Designing a minibinder against an Actinoplanes DUF1990 family protein

The target, a DUF1990 family protein from Actinoplanes (possibly one domain of it): MRGRSERRPAGVLGWDHDVVPELSYDVVGATRPEREVWDERPVGYRRYERTVCVGRGAADWARIGAGVLDWQVKTRSGFAVSPVGGDDYRLTARVGPVTVTEPIRVIETVDRAERRGFSYGTLTGHPVSGEEAFVAHRSADGLVWLTIRSLTRPACGAWRWAFPALLVAQRVYRRRYLRSMGRFPIR

The starting binder, which is the first baseline: QEVLTPEEALLVVVVALILALFSGRNVSIDVEIRLPSGKIYTFKRTFRLKGASEEEKRKVLAEVTSEAEELLDRADDDDDDDDDDD

Predicted structure:
């Protein structure tokens, strides 16, 4: 039949389409997990970078590098990590009687002899918008480091009013991340 | 009444604050916080955000942020790291 006379069923216009989630921010890849020096300072984002010593030597490097790639920074900090499909995951944390679910997408993975880690970004529906990177790396003196980077801004809409409270939660989780792979004191 | 670590308590406070913002009602929290030293700190707060102006919301959020910093600093001091003896 010719399409001119065909009307779409009312359900087509009002279809409950499964909307593929989209990244909710506009500086995709800006945490640069592959780079040792992080120069990017995107306007409109709160920027965070911290590096801590987490070990020394080849055995620590092997364990910590594998652990970072296996999401241990998050899973040791109170998150469950569930694959959704492709590069998409659901992060879930329980806070008292409340469960918080955060849809995210892995942006870049780095797996080199001296640098192993990845970045992920937030998908639409998340209360904040941004990107995080978790990177294990080894320096020439044999020390093993964990670097965490993030770019964060308020989500669109009503969630922007909760942003200052969400920043408090972010500070708590950052403390957990920095302890998640152990600490190796340097004098 | 549950005894919480400082980090758990701050996450509960964040949830309560968000609930107060969206419900338009006051929310009260009364928890005990175990510092790393074993000392107990009582955290009791009421978030009065029903009908609050933007300025009042900003003040509450600034106060919570300041208290969060102080609580985390207390926890760091009480967790004075014997393994960091230098």
């Amino acid at each position: 039949m010719r399409g001119r006379s065909e009307r779409r069923p009312a359900g087509v216009l009002g279809w409950d389409h499964d909307v593929v989630p989209e990244l909710s921010y506009d500086v995709v890849g800006a945490t640069r997990p592959e780079r040792e020096v992080w120069d990017e300072r995107p306007v409109g984002y709160r920027r965070y970078e911290r590096t801590v010593c987490v070990g020394r030597g080849a055995a620590d490097w092997a364990r910590i590098g594998a652990g970072v790639l296996d999401w241990q920074v998050k899973t040791r900090s109170g998150f469950a990590v569930s694959p959704v499909g492709g590069d998409d995951y659901r992060l879930t944390a329980r806070v008292g009687p409340v469960t918080v679910t955060e849809p995210i997408r892995v942006i870049e993975t780095v797996d080199r002899a001296e640098r192993r880690g990845f970045s992920y970004g937030t998908l639409t529906g998340h209360p904040v918008s941004g990107e995080e990177a978790f990177v294990a790396h080894r320096s020439a003196d044999g020390l093993v480091w964990l670097t965490i980077r993030s770019l964060t801004r308020p989500a669109c809409g009503a969630w922007r009013w909760a942003f200052p409270a969400l920043l408090v939660a972010q500070r708590v989780y950052r403390r957990r991340y920095l302890r998640s792979m152990g600490r190796f004191p340097i004098r | 009444q549950e005894v919480l670590t400082p980090e758990e308590a701050l996450l509960v406070v964040v949830v309560a604050l968000i609930l107060a913002l969206f419900s338009g009602r006051n929310v009260s929290i009364d928890v005990e916080i175990r510092l790393p030293s074993g000392k107990i700190y009582t955290f009791k707060r009421t978030f009065r955000l029903k009908g609050a102006s933007e300025e009042e919301k900003r003040k509450v959020l600034a106060e919570v942020t300041s208290e969060a910093e102080e609580l985390l600093d207390r926890a760091d001091d009480d967790d004075d790291d014997d393994d960091d003896d230098d």

All structures and binding effects here are computed predictions that experiments would have to confirm.

1. What does Arg58Tyr do in the binder's second helix, where the arginine has no steady target contact? Predicted binding is essentially unchanged, so the baseline stays. The tyrosine only grazes the target's Trp161 and Pro164, probably too lightly to matter.

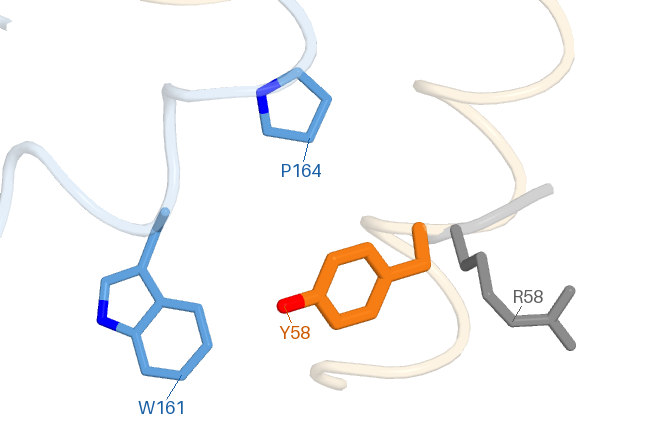
Arg58Tyr beside target Trp161 and Pro164, with the old side chain gray, the new one orange and target residues blue. Only one of the repeated predictions is pictured each time, with dashes for its possible hydrogen bonds; only those that persist from model to model count as bonds in the text.

2. How does Glu54Lys+Ala68Lys fare, replacing second-helix residues that touch the target's Trp161 and Val168, respectively? This mutant is a far poorer predicted binder, with no reliable bound arrangement, and is dropped. Added positive charge may suit this arginine-rich site badly, though neither substitution is tested alone.

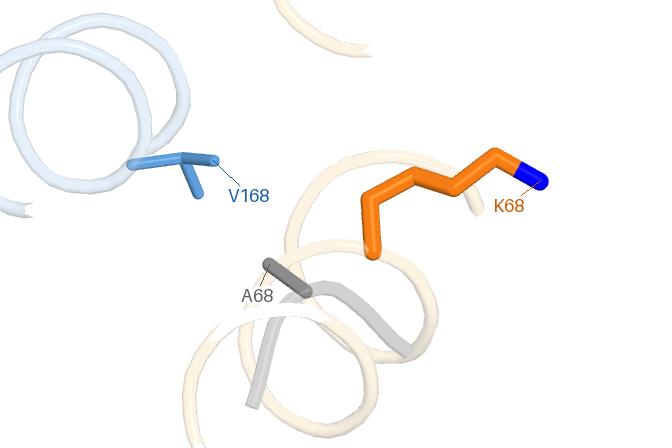
Ala68Lys with target Val168.

3. What about Val15Pro+Leu72Tyr, where first-helix Val15 meets the target's Val95 and Val98, and second-helix Leu72 meets its Arg175? Predicted affinity is much lower, and the baseline stands. The model cannot place the binder with confidence. Proline tends to break helices and tyrosine needs more room than leucine, so either could be responsible.

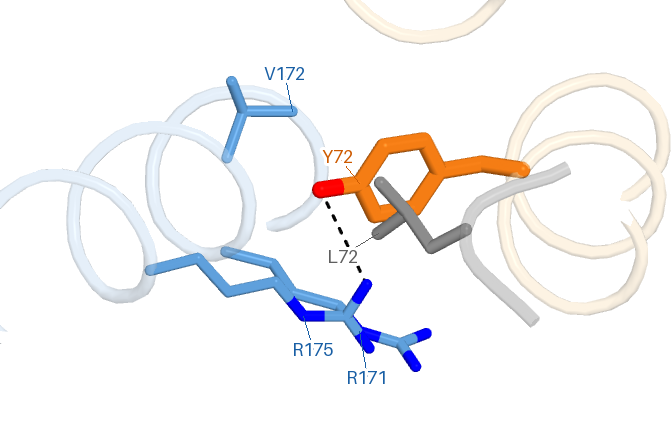
Leu72Tyr with target Arg171, Val172 and Arg175.

4. And Glu54Leu+Leu72Phe, at the binder's contacts with target Trp161 and Arg175? The mutant is far less likely to bind, by the model, and is set aside. Again no dependable complex emerges. Both mutants with a ring at 72 fare badly, hinting at crowding, but each carries another substitution.

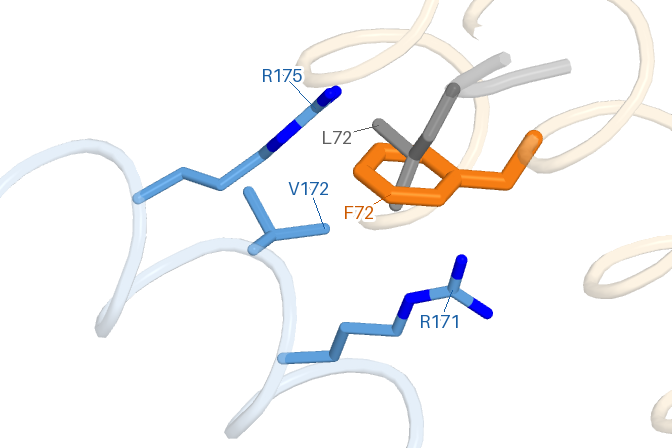
Leu72Phe with target Arg171, Val172 and Arg175.

5. What happens with Leu17His+Phe22Ile in the first helix, where Leu17 touches the target's Ala165 and Phe22 lies against its Ala158 and Trp159? A much weaker binder is expected, so the baseline holds. The binder's placement becomes uncertain. A more polar residue at 17 or the missing ring at 22 could spoil the fit to this nonpolar surface.

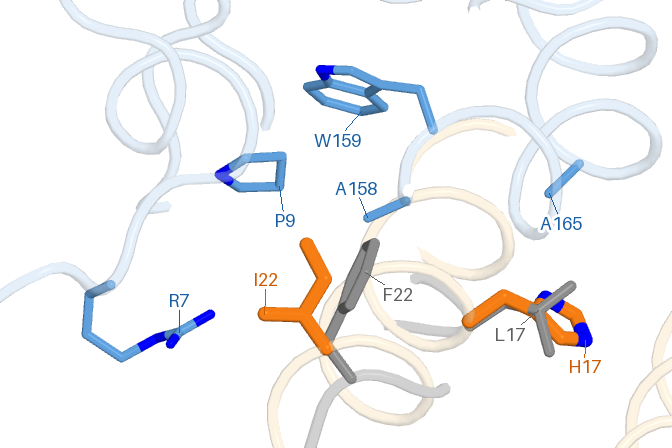
Phe22Ile and Leu17His with target Arg7, Pro9, Ala158, Trp159 and Ala165.

6. How does Leu10Ile+Asp86Ser do, given that first-helix Leu10 touches the target's Val172 and the terminal Asp86 makes no lasting contact? Predicted binding is improved, and this becomes the baseline. Ile10 still meets Val172 and Ser86 remains free. The binder shifts, and its Val14, Leu17 and Ala68 lose contact with target Ala169, Ala165 and Val168, respectively. These contacts do not explain the gain.

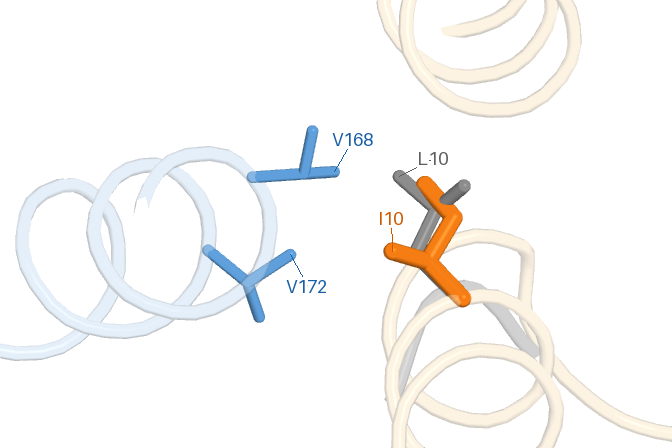
Leu10Ile with target Val168 and Val172.

7. What comes of Ala75Leu, at a second-helix position with no steady hold on the target? It is a better predicted binder and is carried forward. Leu75 rests against the target's Arg175, probably because it can reach the nonpolar stem of that side chain where alanine cannot. Binder Leu72 gives up Arg175 and Ile18 leaves Trp159, while Ile18, Phe22 and Thr65 gain target Ala165, Ala162 and Pro164, respectively.

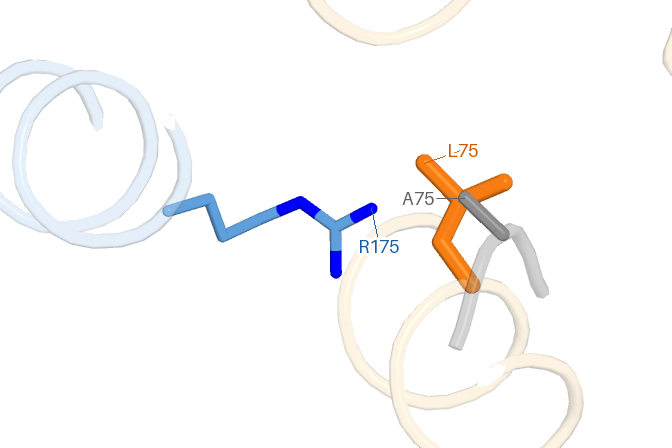
Ala75Leu with target Arg175, the old binder superimposed on the new pose.

8. What of Ala68Leu+Glu69Asn, second-helix neighbors that both touch the target's Val168 in the current baseline? Predicted affinity is higher, making this the new baseline. Leu68 keeps the Val168 contact, while Asn69 hydrogen-bonds to target Arg171, including through backbone. Binder Leu72 loses its backbone bond to Arg171, and Phe22 leaves target Ala162. Fuller nonpolar packing, the new bonds or both may account for the gain.

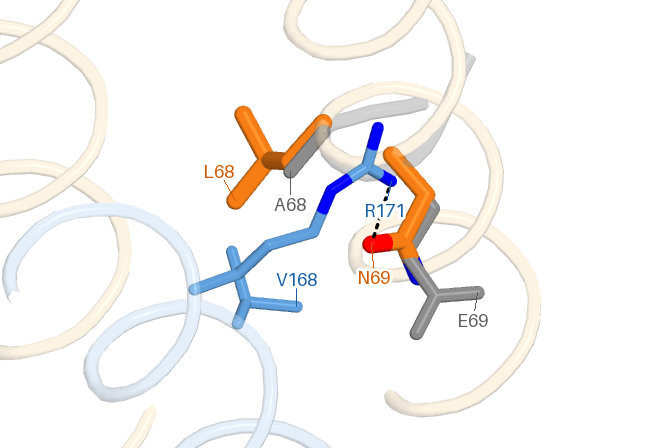
Glu69Asn and Ala68Leu with target Val168 and Arg171.

9. What does Leu11Trp do where the first-helix leucine nestles among the target's Val95, Ala169, Val172 and Tyr173? Predicted binding is reduced, so leucine stays. Tryptophan keeps the other partners but loses Val172; binder Leu72 also loses Val172, and Ile18 loses target Ala162. The bulky ring seems to disturb the fit of both helices.

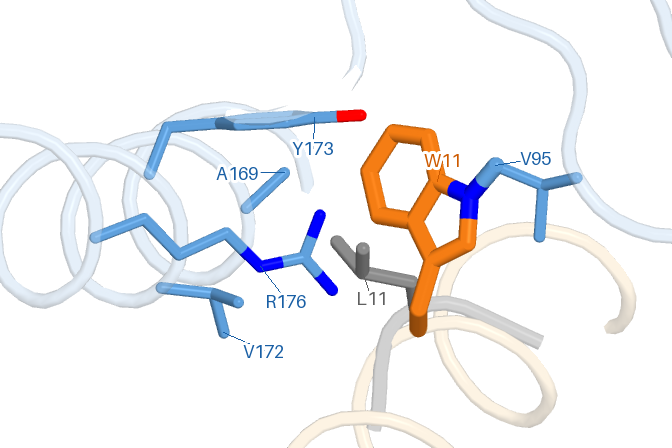
Leu11Trp with target Val95, Ala169, Val172, Tyr173 and Arg176.

10. Does Glu54Asp matter, when binder Glu54 now has no stable target contact? Predicted affinity is about the same, and the baseline is kept. Asp54 and binder Leu21 both reach the target's Trp161, while binder Leu61 loses target Ala165, an exchange that may simply balance out.

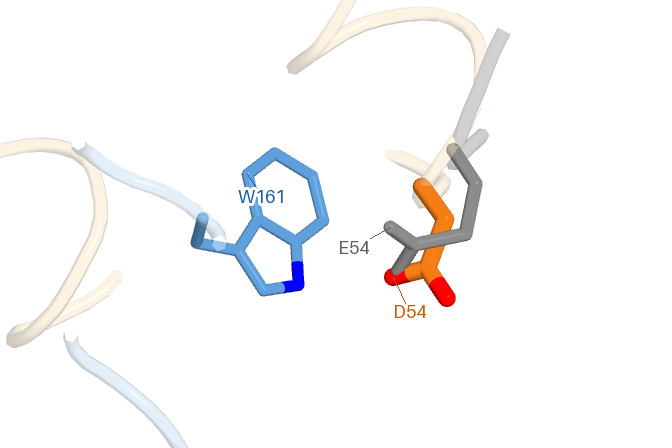
Glu54Asp with target Trp161.

11. How does Leu68Val+Asn69Gln fare, changing the binder's contact with target Val168 and its hydrogen bonds to Arg171? The mutant is expected to be a weaker binder and is not kept. Both new residues touch Val168, and Gln69 still bonds to Arg171, but the backbone bond is gone. That loss could be the cause, as could valine's shorter reach and lower preference for helices.

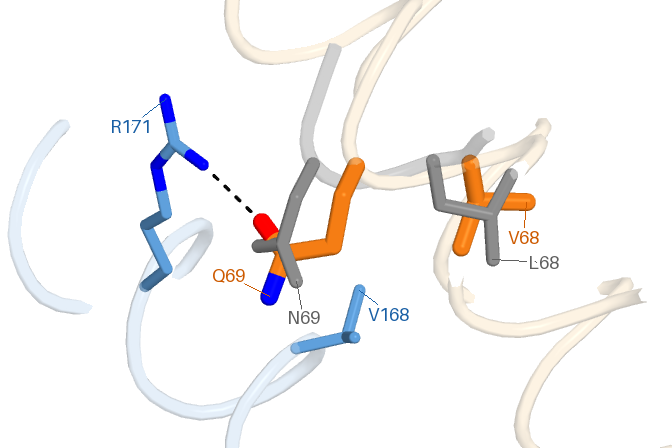
Asn69Gln and Leu68Val with target Val168 and Arg171.

12. What about Arg25Val+Glu54Asp, in a binder loop and the second helix, where neither residue steadily engages the target? Predicted binding hardly moves, so the baseline remains. Val25 makes no lasting contact either, and Asp54 touches target Trp161, apparently to little effect.

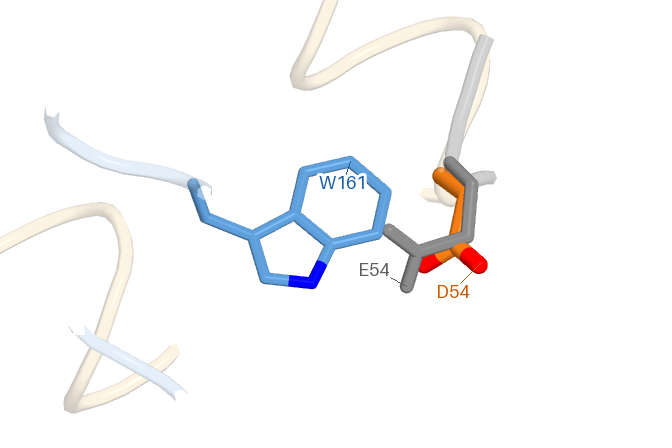
Glu54Asp with target Trp161.

13. And Arg58Tyr+Asp79Glu, where binder Arg58 now brushes the target's Trp161 and second-helix Asp79 forms a salt bridge with its Arg175? By the model, this mutant is about as likely to bind as the baseline, which stays. Tyr58 has no steady partner and Glu79 preserves the bridge, suggesting that either acid serves.

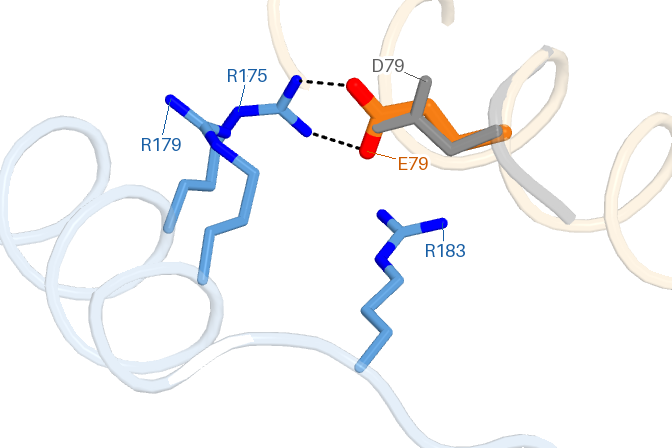
Asp79Glu with target Arg175, Arg179 and Arg183.

14. What does Thr65Val do where the second-helix threonine sits against the target's Pro164, Ala165 and Val168? It is a comparable predicted binder and is not adopted. Valine, similar in shape, keeps these contacts, so the hydroxyl seems dispensable. Binder Asn69 loses its backbone bond to target Arg171, so that bond alone may not be decisive.

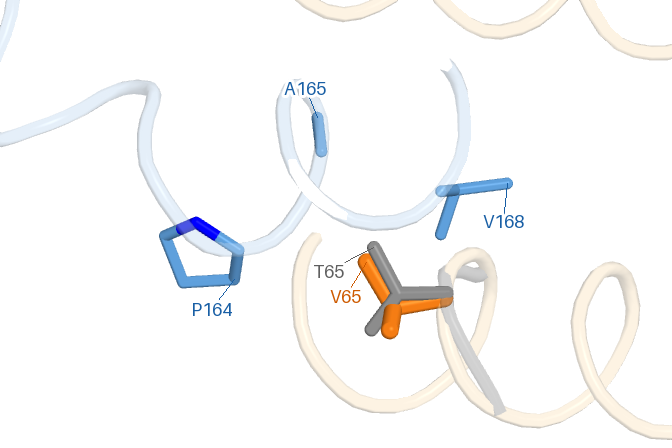
Thr65Val with target Pro164, Ala165 and Val168.

15. What follows from Glu54Asp+Arg58Tyr, when the binder's glutamate lacks a steady contact and its arginine only skims target Trp161? Predicted affinity stays level, and the baseline is retained. Neither new residue holds on to the target, consistent with both lying at the fringe of the interface.

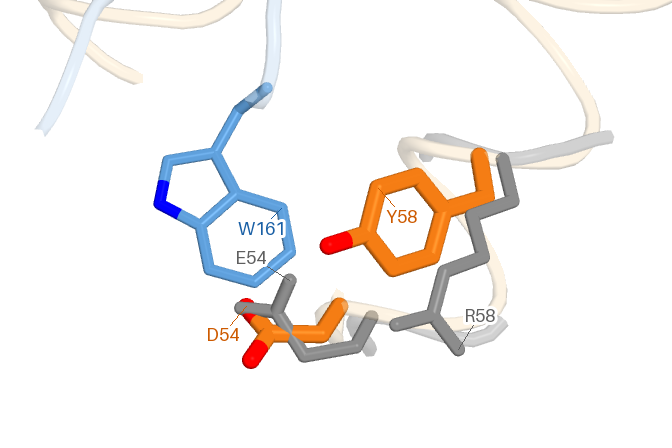
Arg58Tyr and Glu54Asp with target Trp161.

16. How does Ile18Val+Glu54Asp do, where first-helix Ile18 covers the target's Ala162, Ala165 and Leu166 and binder Glu54 is unengaged? Predicted binding is much the same, leaving the baseline in place. Val18 retains only Ala162, Asp54 touches target Trp161, and binder Leu61 loses Ala165. The contacts do not explain why the thinner packing costs so little.

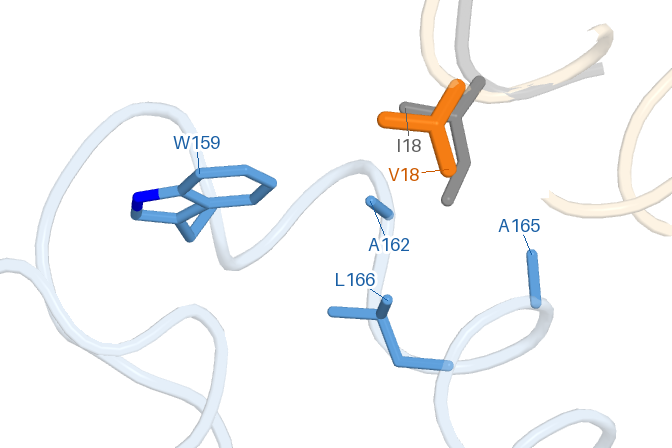
Ile18Val with target Trp159, Ala162, Ala165 and Leu166.

The best design is mutant 8, which carries Leu10Ile+Ala68Leu+Glu69Asn+Ala75Leu+Asp86Ser and is a far better predicted binder than the start, with a confidently modelled interface.

Its sequence: QEVLTPEEAILVVVVALILALFSGRNVSIDVEIRLPSGKIYTFKRTFRLKGASEEEKRKVLAEVTSELNELLDRLDDDDDDDDDDS

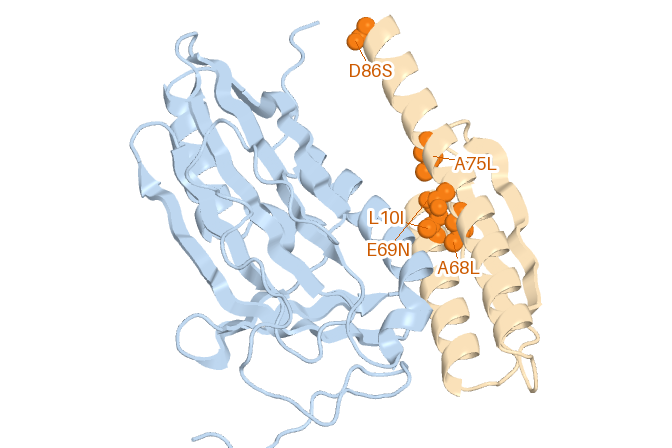
The final complex, with the target pale blue, the binder pale orange and side chains that differ from the start as orange spheres.

The predictions favor two binder helices presenting mostly medium-sized nonpolar side chains. On the first, Ile10, Leu11, Val14, Val15 and Ile18 cover the target's Val95, Val98 and the helical face from Ala162 to Tyr173, while Phe22 meets its Ala158 and Trp159. On the second, Leu61, Thr65 (or valine), Leu68 and Leu72 follow the target from Pro164 to Val172, and Leu75 lies against its Arg175.

Around this core, the target's arginines favor acidic and hydrogen-bonding partners. Binder Glu7 pairs with Arg175, Arg176 and Arg179; Asn69, Asp73 and Asp76 engage Arg171; and Asp76 and Asp79 (or glutamate) bridge to Arg175.

The predictions disfavor tryptophan at binder position 11. On the weaker evidence of paired substitutions, they also argue against lysine at 54 and 68, leucine at 54, proline at 15, rings at 72, histidine at 17 with isoleucine at 22, and valine at 68 with glutamine at 69.